# Reading a mixed greasy and charged surface: a minibinder against a DUF402 domain

A protein surface that mixes oily patches with charges of both signs poses a chemical problem. Greasy side chains can cover the oily parts, but any charge they bury without a partner is costly. Charged side chains can pair with the target's charges, but only where the signs are opposite. A binder has to do both jobs at once, residue by residue.

The target here is a DUF402 domain-containing protein from Alicyclobacillus. The binder is a 72-residue minibinder built around two helices, with a loop-like tail after the second. Every structure and every outcome below is computed, not measured, so whether any of these designs really binds is unknown.

Target sequence: MRLVSRKAWGSAHRVWERVAPTDHPWAFWIAAGWPVMEADGRRWSSAYPVVGLFWPDRFYQVFLLLKDDATEYYCNLITPPVYRPGERVISFVDLDLDVVIADGRVQVLDEDEYALRRRQYPEAWQTAVTQASAELIRLANERRGPFSTETATRWRQWSGGRRAGG

Starting binder sequence: QEFDDDEFMSAAELDRALREALREIERAERAGDSEAGRRRRRRLRRRYKRLLLYRLFFSANGRVRRRALFLF

Predicted complex (target, then binder):
């Protein structure tokens, strides 16, 4: 099963060549070492397990980076994802802005890229990105929802139970 | 010079590089609003993003190959 990121006016921007379903219909597991392919054909992999959280009606998603000594987060502003289980693919349009939560900091990335590209987006998308980024930042600062200790503990326990059951 | 690409970067070196990249961005923010200045700031922010992504995904065990910094 694949996860595909696209730019609004282009082909695939990044492909997670392998993701696995979890016990949650919109959460996907990415093992350490599973390949990610860039638009130029270069491949890399995460050194840690990652859980990708998605919502069918939200303009963001959250990657939980399950490091040994910390949970960190990489969030993309996106169009709501399209999940096609028959084709074994999940896809979304990347809307430039990223939010990173690491080392006790919340950082917004690529604001310049978004400022250049947003004029090419429907106004409804621009409004949704403004609201979604504000929601992400608020949740991250409050350690709520995807950023709560309960969420991190749940996915670490799921990951540990999977190895113990294997 | 490029032969140093096979050297490893420690977690401390990566943290120092992140701090230096942020300071470089801050200096560039003060340089005014020319087109050349805007292009330089975009390059500096992309470099910072690559360092940060590398810190997030690769730096688990204290040593990092410099060549991996160009994967993003």
């Amino acid at each position: 099963m694949r996860l595909v990121s696209r730019k609004a006016w282009g082909s695939a921007h990044r492909v997670w060549e392998r993701v696995a379903p979890t016990d949650h219909p919109w959460a996907f597991w990415i093992a350490a070492g599973w390949p990610v392919m860039e638009a130029d054909g270069r491949r890399w992999s995460s050194a840690y397990p990652v859980v990708g959280l998605f919502w069918p009606d939200r303009f963001y998603q959250v990657f939980l980076l399950l490091k040994d000594d910390a949970t960190e987060y990489y969030c993309n502003l996106i169009t709501p994802p399209v999940y096609r289980p028959g084709e074994r693919v999940i896809s979304f349009v990347d809307l430039d802005l990223d939010v990173v939560i690491a080392d006790g900091r919340v950082q917004v990335l690529d604001e310049d890229e978004y400022a250049l590209r947003r004029r090419q987006y429907p106004e409804a998308w621009q409004t949704a990105v403004t609201q979604a980024s504000a929601e992400l930042i608020r949740l991250a600062n409050e350690r709520r929802g995807p950023f709560s200790t309960e969420t991190a503990t749940r996915w670490r326990q799921w990951s540990g139970g999977r190895r113990a059951g294997g | 010079q490029e032969f140093d690409d096979d050297e490893f970067m420690s977690a401390a070196e990566l943290d120092r590089a992140l701090r230096e990249a942020l300071r470089e961005i801050e200096r560039a923010e003060r340089a005014g609003d020319s087109e050349a200045g805007r292009r330089r700031r975009r390059r500096l922010r992309r470099r910072y993003k690559r360092l940060l992504l590398y810190r997030l995904f690769f730096s688990a065990n204290g040593r990092v190959r410099r060549r991996a910094l160009f994967l993003f």

The site lies mostly on target strands. Its greasy members include Trp44, Leu65, Tyr74, Val100 and Leu109. Among them sit positive residues (Arg42, Lys67, Arg105) and negative ones (Glu72, Asp98, Asp103, Asp110, Asp112). The starting binder has no settled predicted pose on this surface, so its contacts cannot be read reliably. It is the first working design, and each mutant is compared with the working design of the moment.

## Mutant 1: leucine 52 to glycine, alanine 60 to tyrosine

Is the mutant with leucine 52 to glycine (helix 2) and alanine 60 to tyrosine (the loop after it) worth synthesizing if the goal is tighter binding?

Prediction: No, it probably binds worse. The working design stays as it was. Neither version has a settled pose, so no contact explains the drop. Glycine removes a whole greasy side chain and tends to loosen a helix, which may contribute, but the tyrosine arrives at the same time and the two effects cannot be separated.

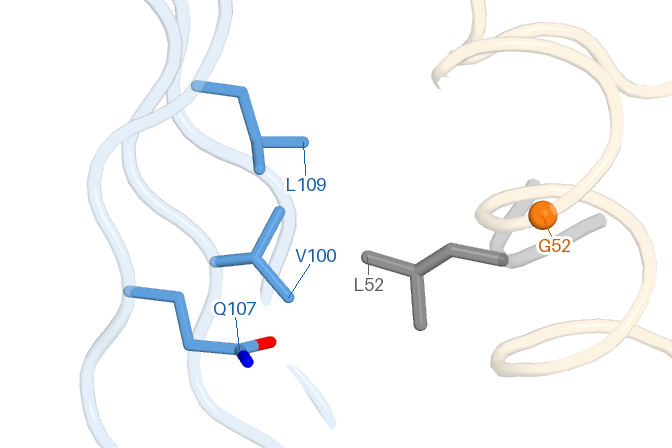
Leucine 52 to glycine, with the old side chain gray, the new one orange, and the target's Val100, Gln107 and Leu109 blue. Throughout, dashed lines are the polar contacts of just the one model drawn; only those that persist from model to model count as bonds in the text.

## Mutant 2: phenylalanine 57 to glutamate, serine 59 to arginine

Can I order phenylalanine 57 to glutamate (near the end of helix 2) with serine 59 to arginine (in the loop) without worrying about losing binding?

Prediction: No, binding likely drops. The working design is kept. The pose is unsettled before and after, so the contacts offer no reason. One edit trades a large aromatic ring for a negative charge, and the other adds a long positive side chain. Losing the ring is a plausible cause, but this pair alone cannot show it.

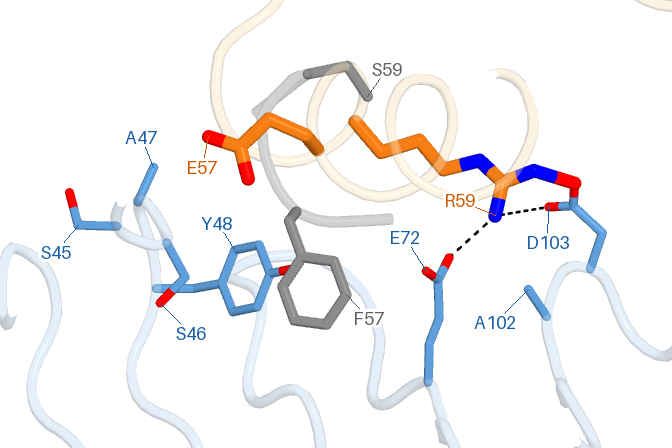
Phenylalanine 57 to glutamate and serine 59 to arginine, with the target's Ser45, Ser46, Ala47, Tyr48, Glu72, Ala102 and Asp103.

## Mutant 3: leucine 22 to methionine, arginine 45 to valine

Would leucine 22 to methionine (helix 1) with arginine 45 to valine (helix 2) be a step backward for this binder?

Prediction: Yes, binding worsens. The working design does not change. No reliable contacts exist to compare. Leucine to methionine is a mild swap of one greasy side chain for another, while arginine to valine removes a positive charge and much of the side chain's length. The second is the more drastic change, though the pair does not prove it is to blame.

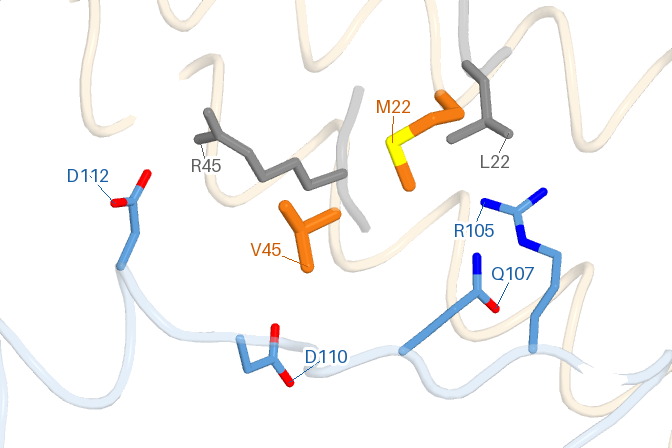
Arginine 45 to valine and leucine 22 to methionine, with the target's Arg105, Gln107, Asp110 and Asp112.

## Mutant 4: lysine 49 to phenylalanine, alanine 60 to isoleucine

If lysine 49 became phenylalanine (helix 2) and alanine 60 became isoleucine (loop), would you call the result a stronger or weaker binder?

Prediction: Weaker. The working design carries on unaltered. With no settled pose on either side, the contacts are silent. Phenylalanine cannot supply lysine's positive charge, which may matter on a surface with several acids. The larger side chain at position 60 is an equally open suspect.

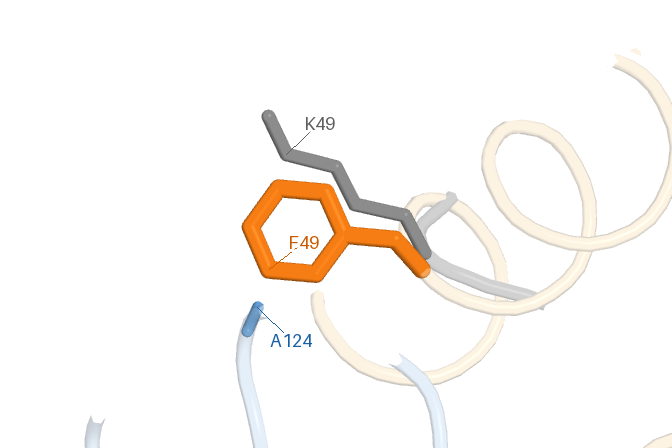
Lysine 49 to phenylalanine, with the old binder laid onto the new pose and the target's Ala124 drawn.

## Mutant 5: arginine 45 to methionine

Is arginine 45 to methionine, made alone in helix 2, worth synthesizing if the goal is tighter binding?

Prediction: No, it probably binds worse. Arginine 45 stays in the working design. The pose is still unsettled, but this edit stands alone, so the loss belongs to position 45. Methionine is long and flexible, yet uncharged. The likely inference is that the positive charge is useful here, which also fits the poor result of the mutant carrying valine.

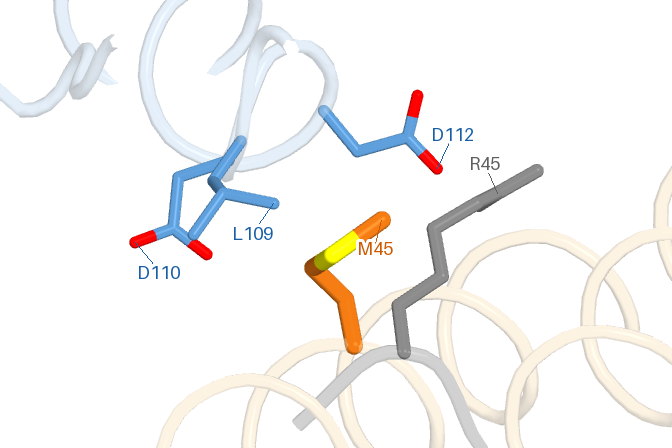
Arginine 45 to methionine, with the target's Leu109, Asp110 and Asp112.

## Mutant 6: lysine 49 to arginine, alanine 60 to leucine

Can I order lysine 49 to arginine (helix 2) with alanine 60 to leucine (loop) without worrying about losing binding?

Prediction: No, binding likely drops. The working design keeps both original residues. Arginine preserves the positive charge at position 49, so loss of charge cannot be the reason this time. Either arginine's different size and shape or the bulkier leucine could be responsible, and without a settled pose the contacts do not decide between them.

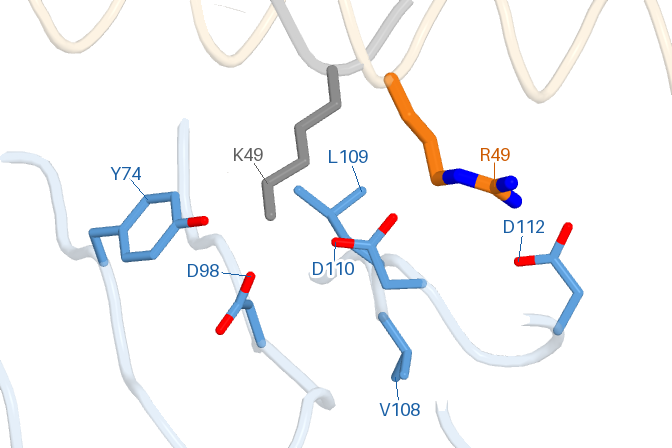
Lysine 49 to arginine, with the target's Tyr74, Asp98, Val108, Leu109, Asp110 and Asp112.

## Mutant 7: leucine 71 to glutamate

Would leucine 71 to glutamate, next to the binder's last residue, be a step backward?

Prediction: No, more like standing still. The result is about level with the working design, which keeps leucine 71. This is a large chemical change, from greasy to negatively charged, with little predicted effect. No settled pose is available to explain why, so it says little about what position 71 would do in a binder that docks reliably.

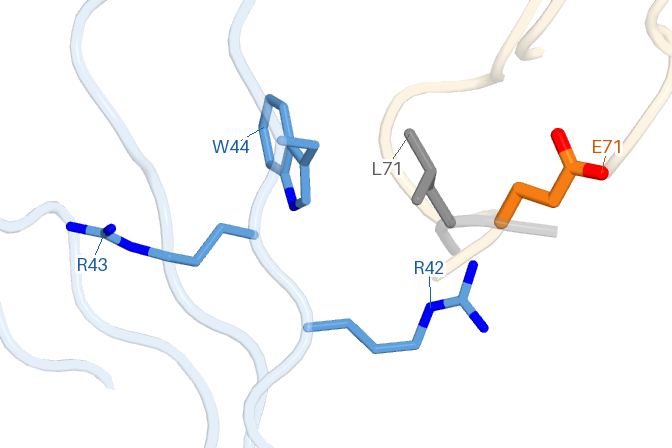
Leucine 71 to glutamate, with the target's Arg42, Arg43 and Trp44.

## Mutant 8: phenylalanine 57 to histidine, asparagine 61 to glycine

If phenylalanine 57 became histidine (helix 2) and asparagine 61 became glycine (loop), would you call the result a stronger or weaker binder?

Prediction: Weaker. The working design is retained. Histidine still has an aromatic ring, but a smaller and more polar one than phenylalanine. That may make it a poorer greasy contact, though glycine's added flexibility in the loop could also hurt, and there is no settled pose to consult.

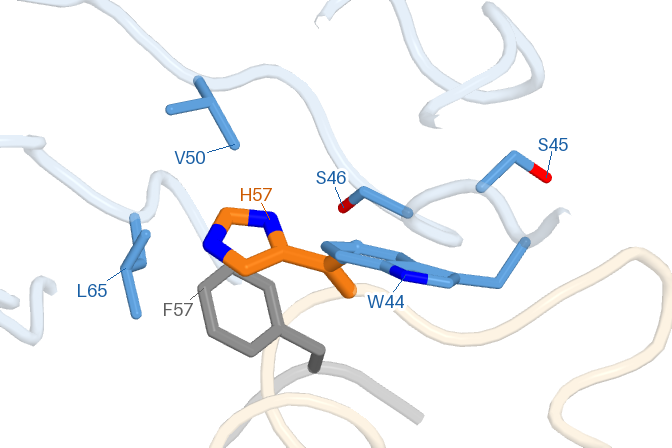
Phenylalanine 57 to histidine, with the target's Trp44, Ser45, Ser46, Val50 and Leu65.

## Mutant 9: alanine 68 to leucine

Is alanine 68 to leucine, in the binder's tail, worth synthesizing if the goal is tighter binding?

Prediction: Yes, likely worth it. This mutant becomes the working design. The binder now has a pose clear enough to read, yet leucine 68 itself makes no lasting contact with the target. The contacts therefore do not explain the gain. An indirect effect, such as better packing within the binder, is possible but not shown.

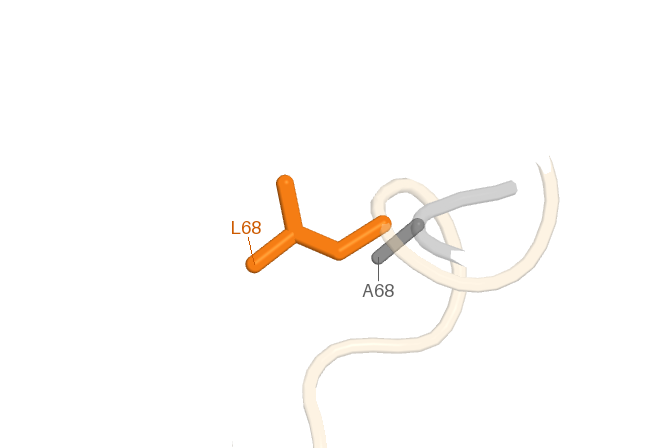
Alanine 68 to leucine, with no target residue close enough to be drawn.

## Mutant 10: tyrosine 54 to histidine, phenylalanine 57 to histidine

Can I order tyrosine 54 to histidine with phenylalanine 57 to histidine, both in helix 2, without worrying about losing binding?

Prediction: No, binding likely drops, and by a large margin. The working design stays put. In it, Tyr54 has no stable target contact, while Phe57 lies against the target's Trp44, Leu65 and Tyr74, and its backbone hydrogen-bonds to the backbone of target Ala47. In the mutant the settled pose is gone. Replacing the greasy ring at 57 is the likelier cause, since only that residue had contacts to lose, but the edits came together.

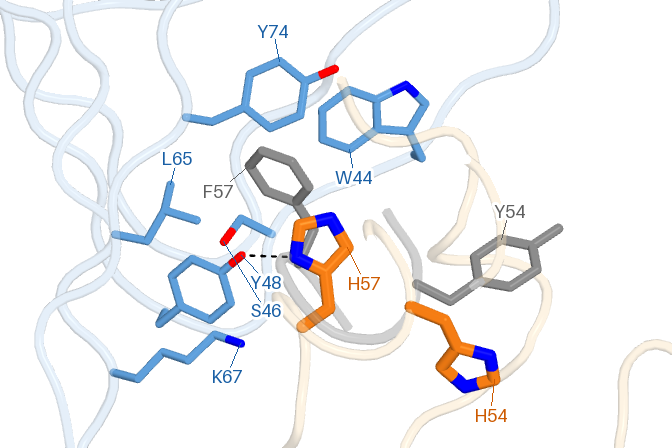
Phenylalanine 57 to histidine and tyrosine 54 to histidine, with the target's Trp44, Ser46, Tyr48, Leu65, Lys67 and Tyr74.

## Mutant 11: leucine 56 to glutamine, phenylalanine 70 to tyrosine

Would leucine 56 to glutamine (helix 2) with phenylalanine 70 to tyrosine (tail) be a step backward for this binder?

Prediction: Yes, binding worsens, and severely. Neither edit is carried forward. Before the change, Leu56 nestles against the target's Leu65, Glu72 and Val100, and its backbone hydrogen-bonds to target Lys67. Phe70 contributes a backbone hydrogen bond to target Arg42. Afterward no reliable pose remains. Polar glutamine probably suits the greasy neighbors less well, but the tyrosine's share is unknown.

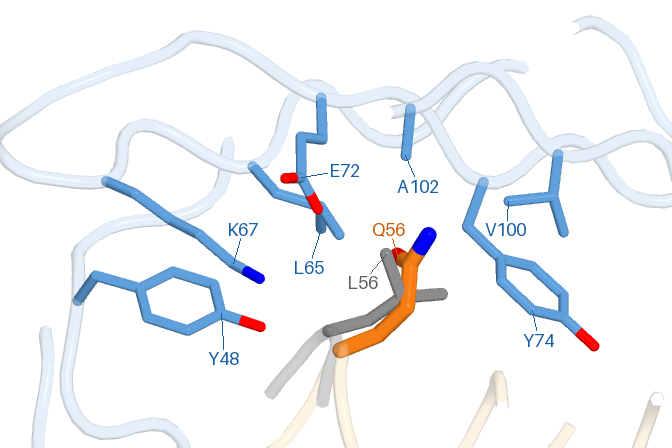
Leucine 56 to glutamine, with the target's Tyr48, Leu65, Lys67, Glu72, Tyr74, Val100 and Ala102.

## Mutant 12: arginine 55 to histidine

If arginine 55 in helix 2 became histidine, would you call the result a stronger or weaker binder?

Prediction: Weaker. Arginine 55 remains in the working design. There it forms salt bridges with the target's Glu72 and Asp103, which apparently outweigh having the like charge of target Lys67 nearby. Its backbone also hydrogen-bonds to that lysine. The mutant loses its settled pose. Histidine is shorter and usually carries little positive charge at neutral pH, so it is probably a weaker partner for two acids.

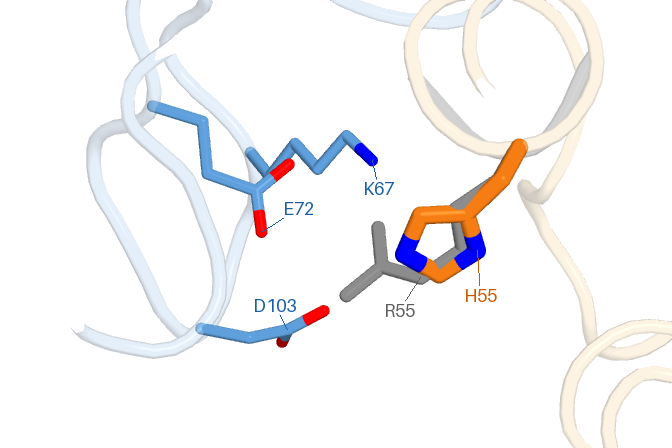
Arginine 55 to histidine, with the target's Lys67, Glu72 and Asp103.

## Mutant 13: phenylalanine 57 to glutamine

Is phenylalanine 57 to glutamine, made alone in helix 2, worth synthesizing if the goal is tighter binding?

Prediction: No, it probably binds worse. The working design keeps its phenylalanine, which covers the target's Trp44, Leu65 and Tyr74. With glutamine the pose is no longer settled. Because nothing else changes, the loss is tied to position 57. A polar, non-aromatic side chain is likely a poor replacement among such greasy neighbors.

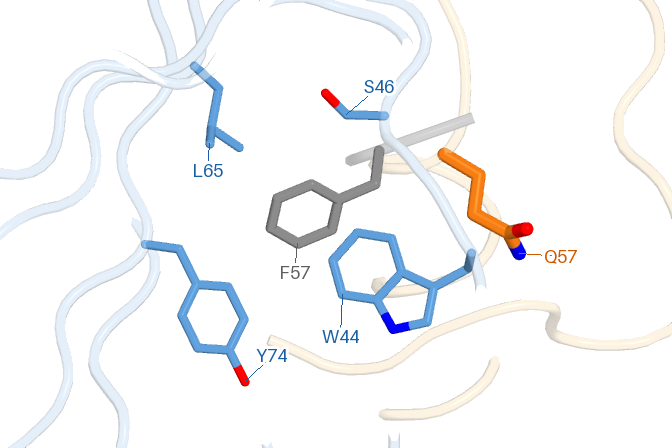
Phenylalanine 57 to glutamine, with the target's Trp44, Ser46, Leu65 and Tyr74.

## Mutant 14: tyrosine 54 to histidine, phenylalanine 70 to threonine

Can I order tyrosine 54 to histidine (helix 2) with phenylalanine 70 to threonine (tail) without worrying about losing binding?

Prediction: Yes, binding should improve. Both edits enter the working design. Position 54 has no stable target contact before or after. At position 70 the backbone hydrogen bond to target Arg42 survives, and threonine's side chain adds another to the same arginine. Phenylalanine's side chain has no hydroxyl to offer, so this may be part of the gain, though the pair shares the credit.

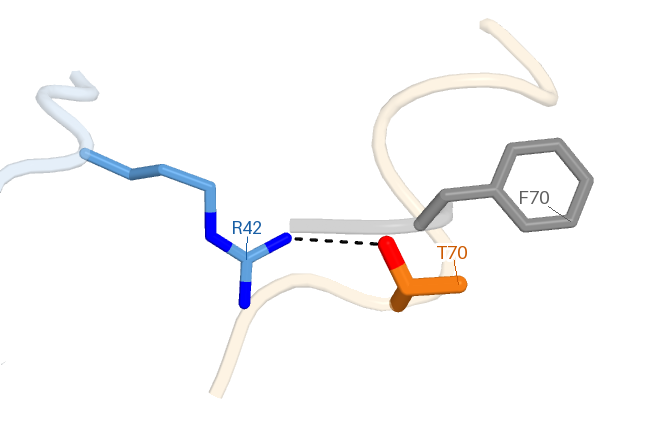
Phenylalanine 70 to threonine, with the target's Arg42.

## Mutant 15: leucine 22 to glutamate

Would leucine 22 to glutamate, in helix 1, be a step backward for this binder?

Prediction: No, a step forward. The edit joins the working design. Leu22 had no lasting contact with the target, whereas Glu22 forms a salt bridge with target Arg105. Opposite charges attract, so the new pairing is the likely reason, and no other edit competes for the credit.

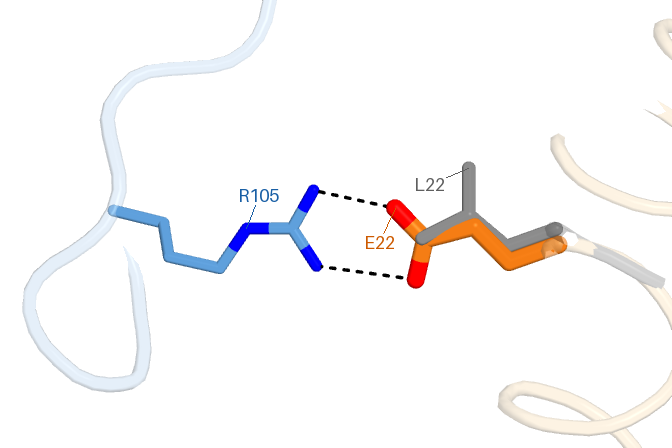
Leucine 22 to glutamate, with the target's Arg105.

## Mutant 16: leucine 53 to valine

If leucine 53 in helix 2 became valine, would you call the result a stronger or weaker binder?

Prediction: Neither; comparable to before. The working design keeps leucine. Both side chains rest against target Tyr74, and both are greasy, which probably explains the small effect. The model also brings Leu56 against Tyr74 and Phe72 against target Arg14, but these extra contacts come with no clear predicted benefit.

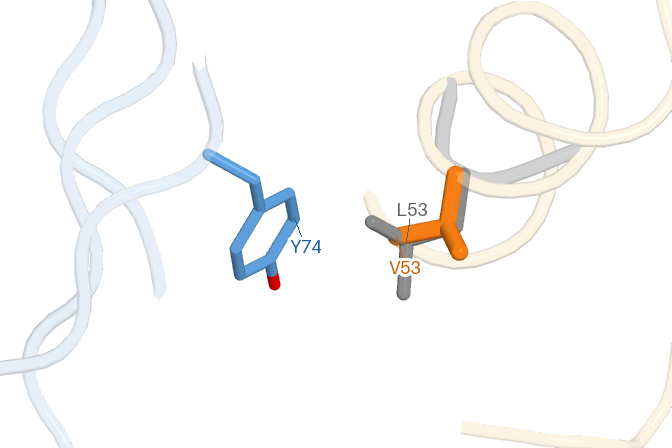
Leucine 53 to valine, with the target's Tyr74.

## Mutant 17: alanine 60 to proline, arginine 67 to glycine

Is the mutant with alanine 60 to proline and arginine 67 to glycine, both in loops, worth synthesizing if the goal is tighter binding?

Prediction: Yes, likely worth it. Both edits are adopted. Neither new residue holds a stable target contact, and Ala60 had only a faint one with target Tyr48. The changes appear nearby: Phe57 now also meets target Ser46, and the backbone of Ser59 hydrogen-bonds to target Lys67, while Leu56 loses its contact with target Leu65. Proline's rigidity may help shape the loop, but the separate contributions are unknown.

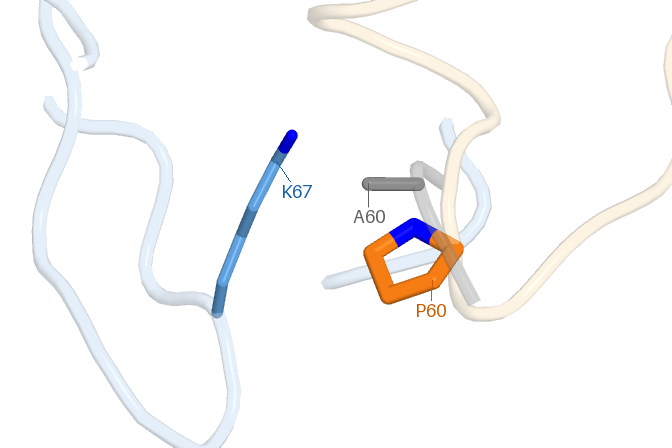
Alanine 60 to proline, with the target's Lys67.

## The overall best design

Mutant 17 is the last one tried and the best overall. It is predicted to be far better than the starting binder, with a confident modelled interface.

Final binder sequence: QEFDDDEFMSAAELDRALREAEREIERAERAGDSEAGRRRRRRLRRRYKRLLLHRLFFSPNGRVRRGLLTLF

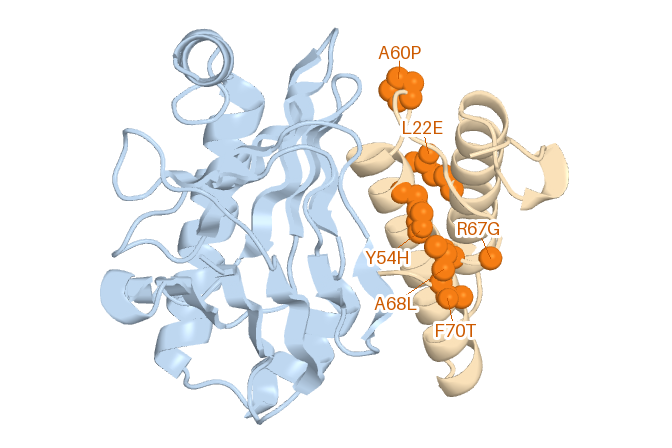
The whole final complex, with the target pale blue, the binder pale orange, and the side chains that differ from the start shown as orange spheres.

## What this target wants from a binder

The predictions favor a second helix that carries most of the interface, with greasy and positive side chains each facing suitable partners. Position 57 calls for phenylalanine: it covers target Trp44, Leu65 and Tyr74, and glutamine alone is predicted to weaken binding. Glutamate and histidine also did poorly there, though always alongside another edit. Leu52 and Leu56 cover greasy parts of the target, including Val100. Glycine at 52 and glutamine at 56 both appeared in weaker mutants, but each had a companion. Position 53 is more forgiving, as leucine and valine perform alike against Tyr74.

Positive charge belongs opposite the target's acids. Arg55 pairs with Glu72 and Asp103, and Arg45 pairs with Asp112 in the final model, which fits the predicted loss with methionine. Lys49 pairs with Asp98 and Asp110. Its replacements by phenylalanine and arginine both fared worse, but position 60 changed each time, so the preference for lysine is tentative.

Where the target is positive, the signs reverse. Glu22 suits Arg105, and Thr70 offers hydrogen bonds to Arg42, although its benefit was never tested alone. In the tail, Leu71 and Phe72 rest against Trp44, but glutamate at 71 made little difference in the starting binder, so the need for grease there is unproven.

The predictions advise against polar replacements for Phe57 and against uncharged or weakly charged ones for Arg45 and Arg55. They also show that contacts are not the whole story: leucine 68 helps without touching the target, and the loop edits at 60 and 67 help together for reasons only partly visible.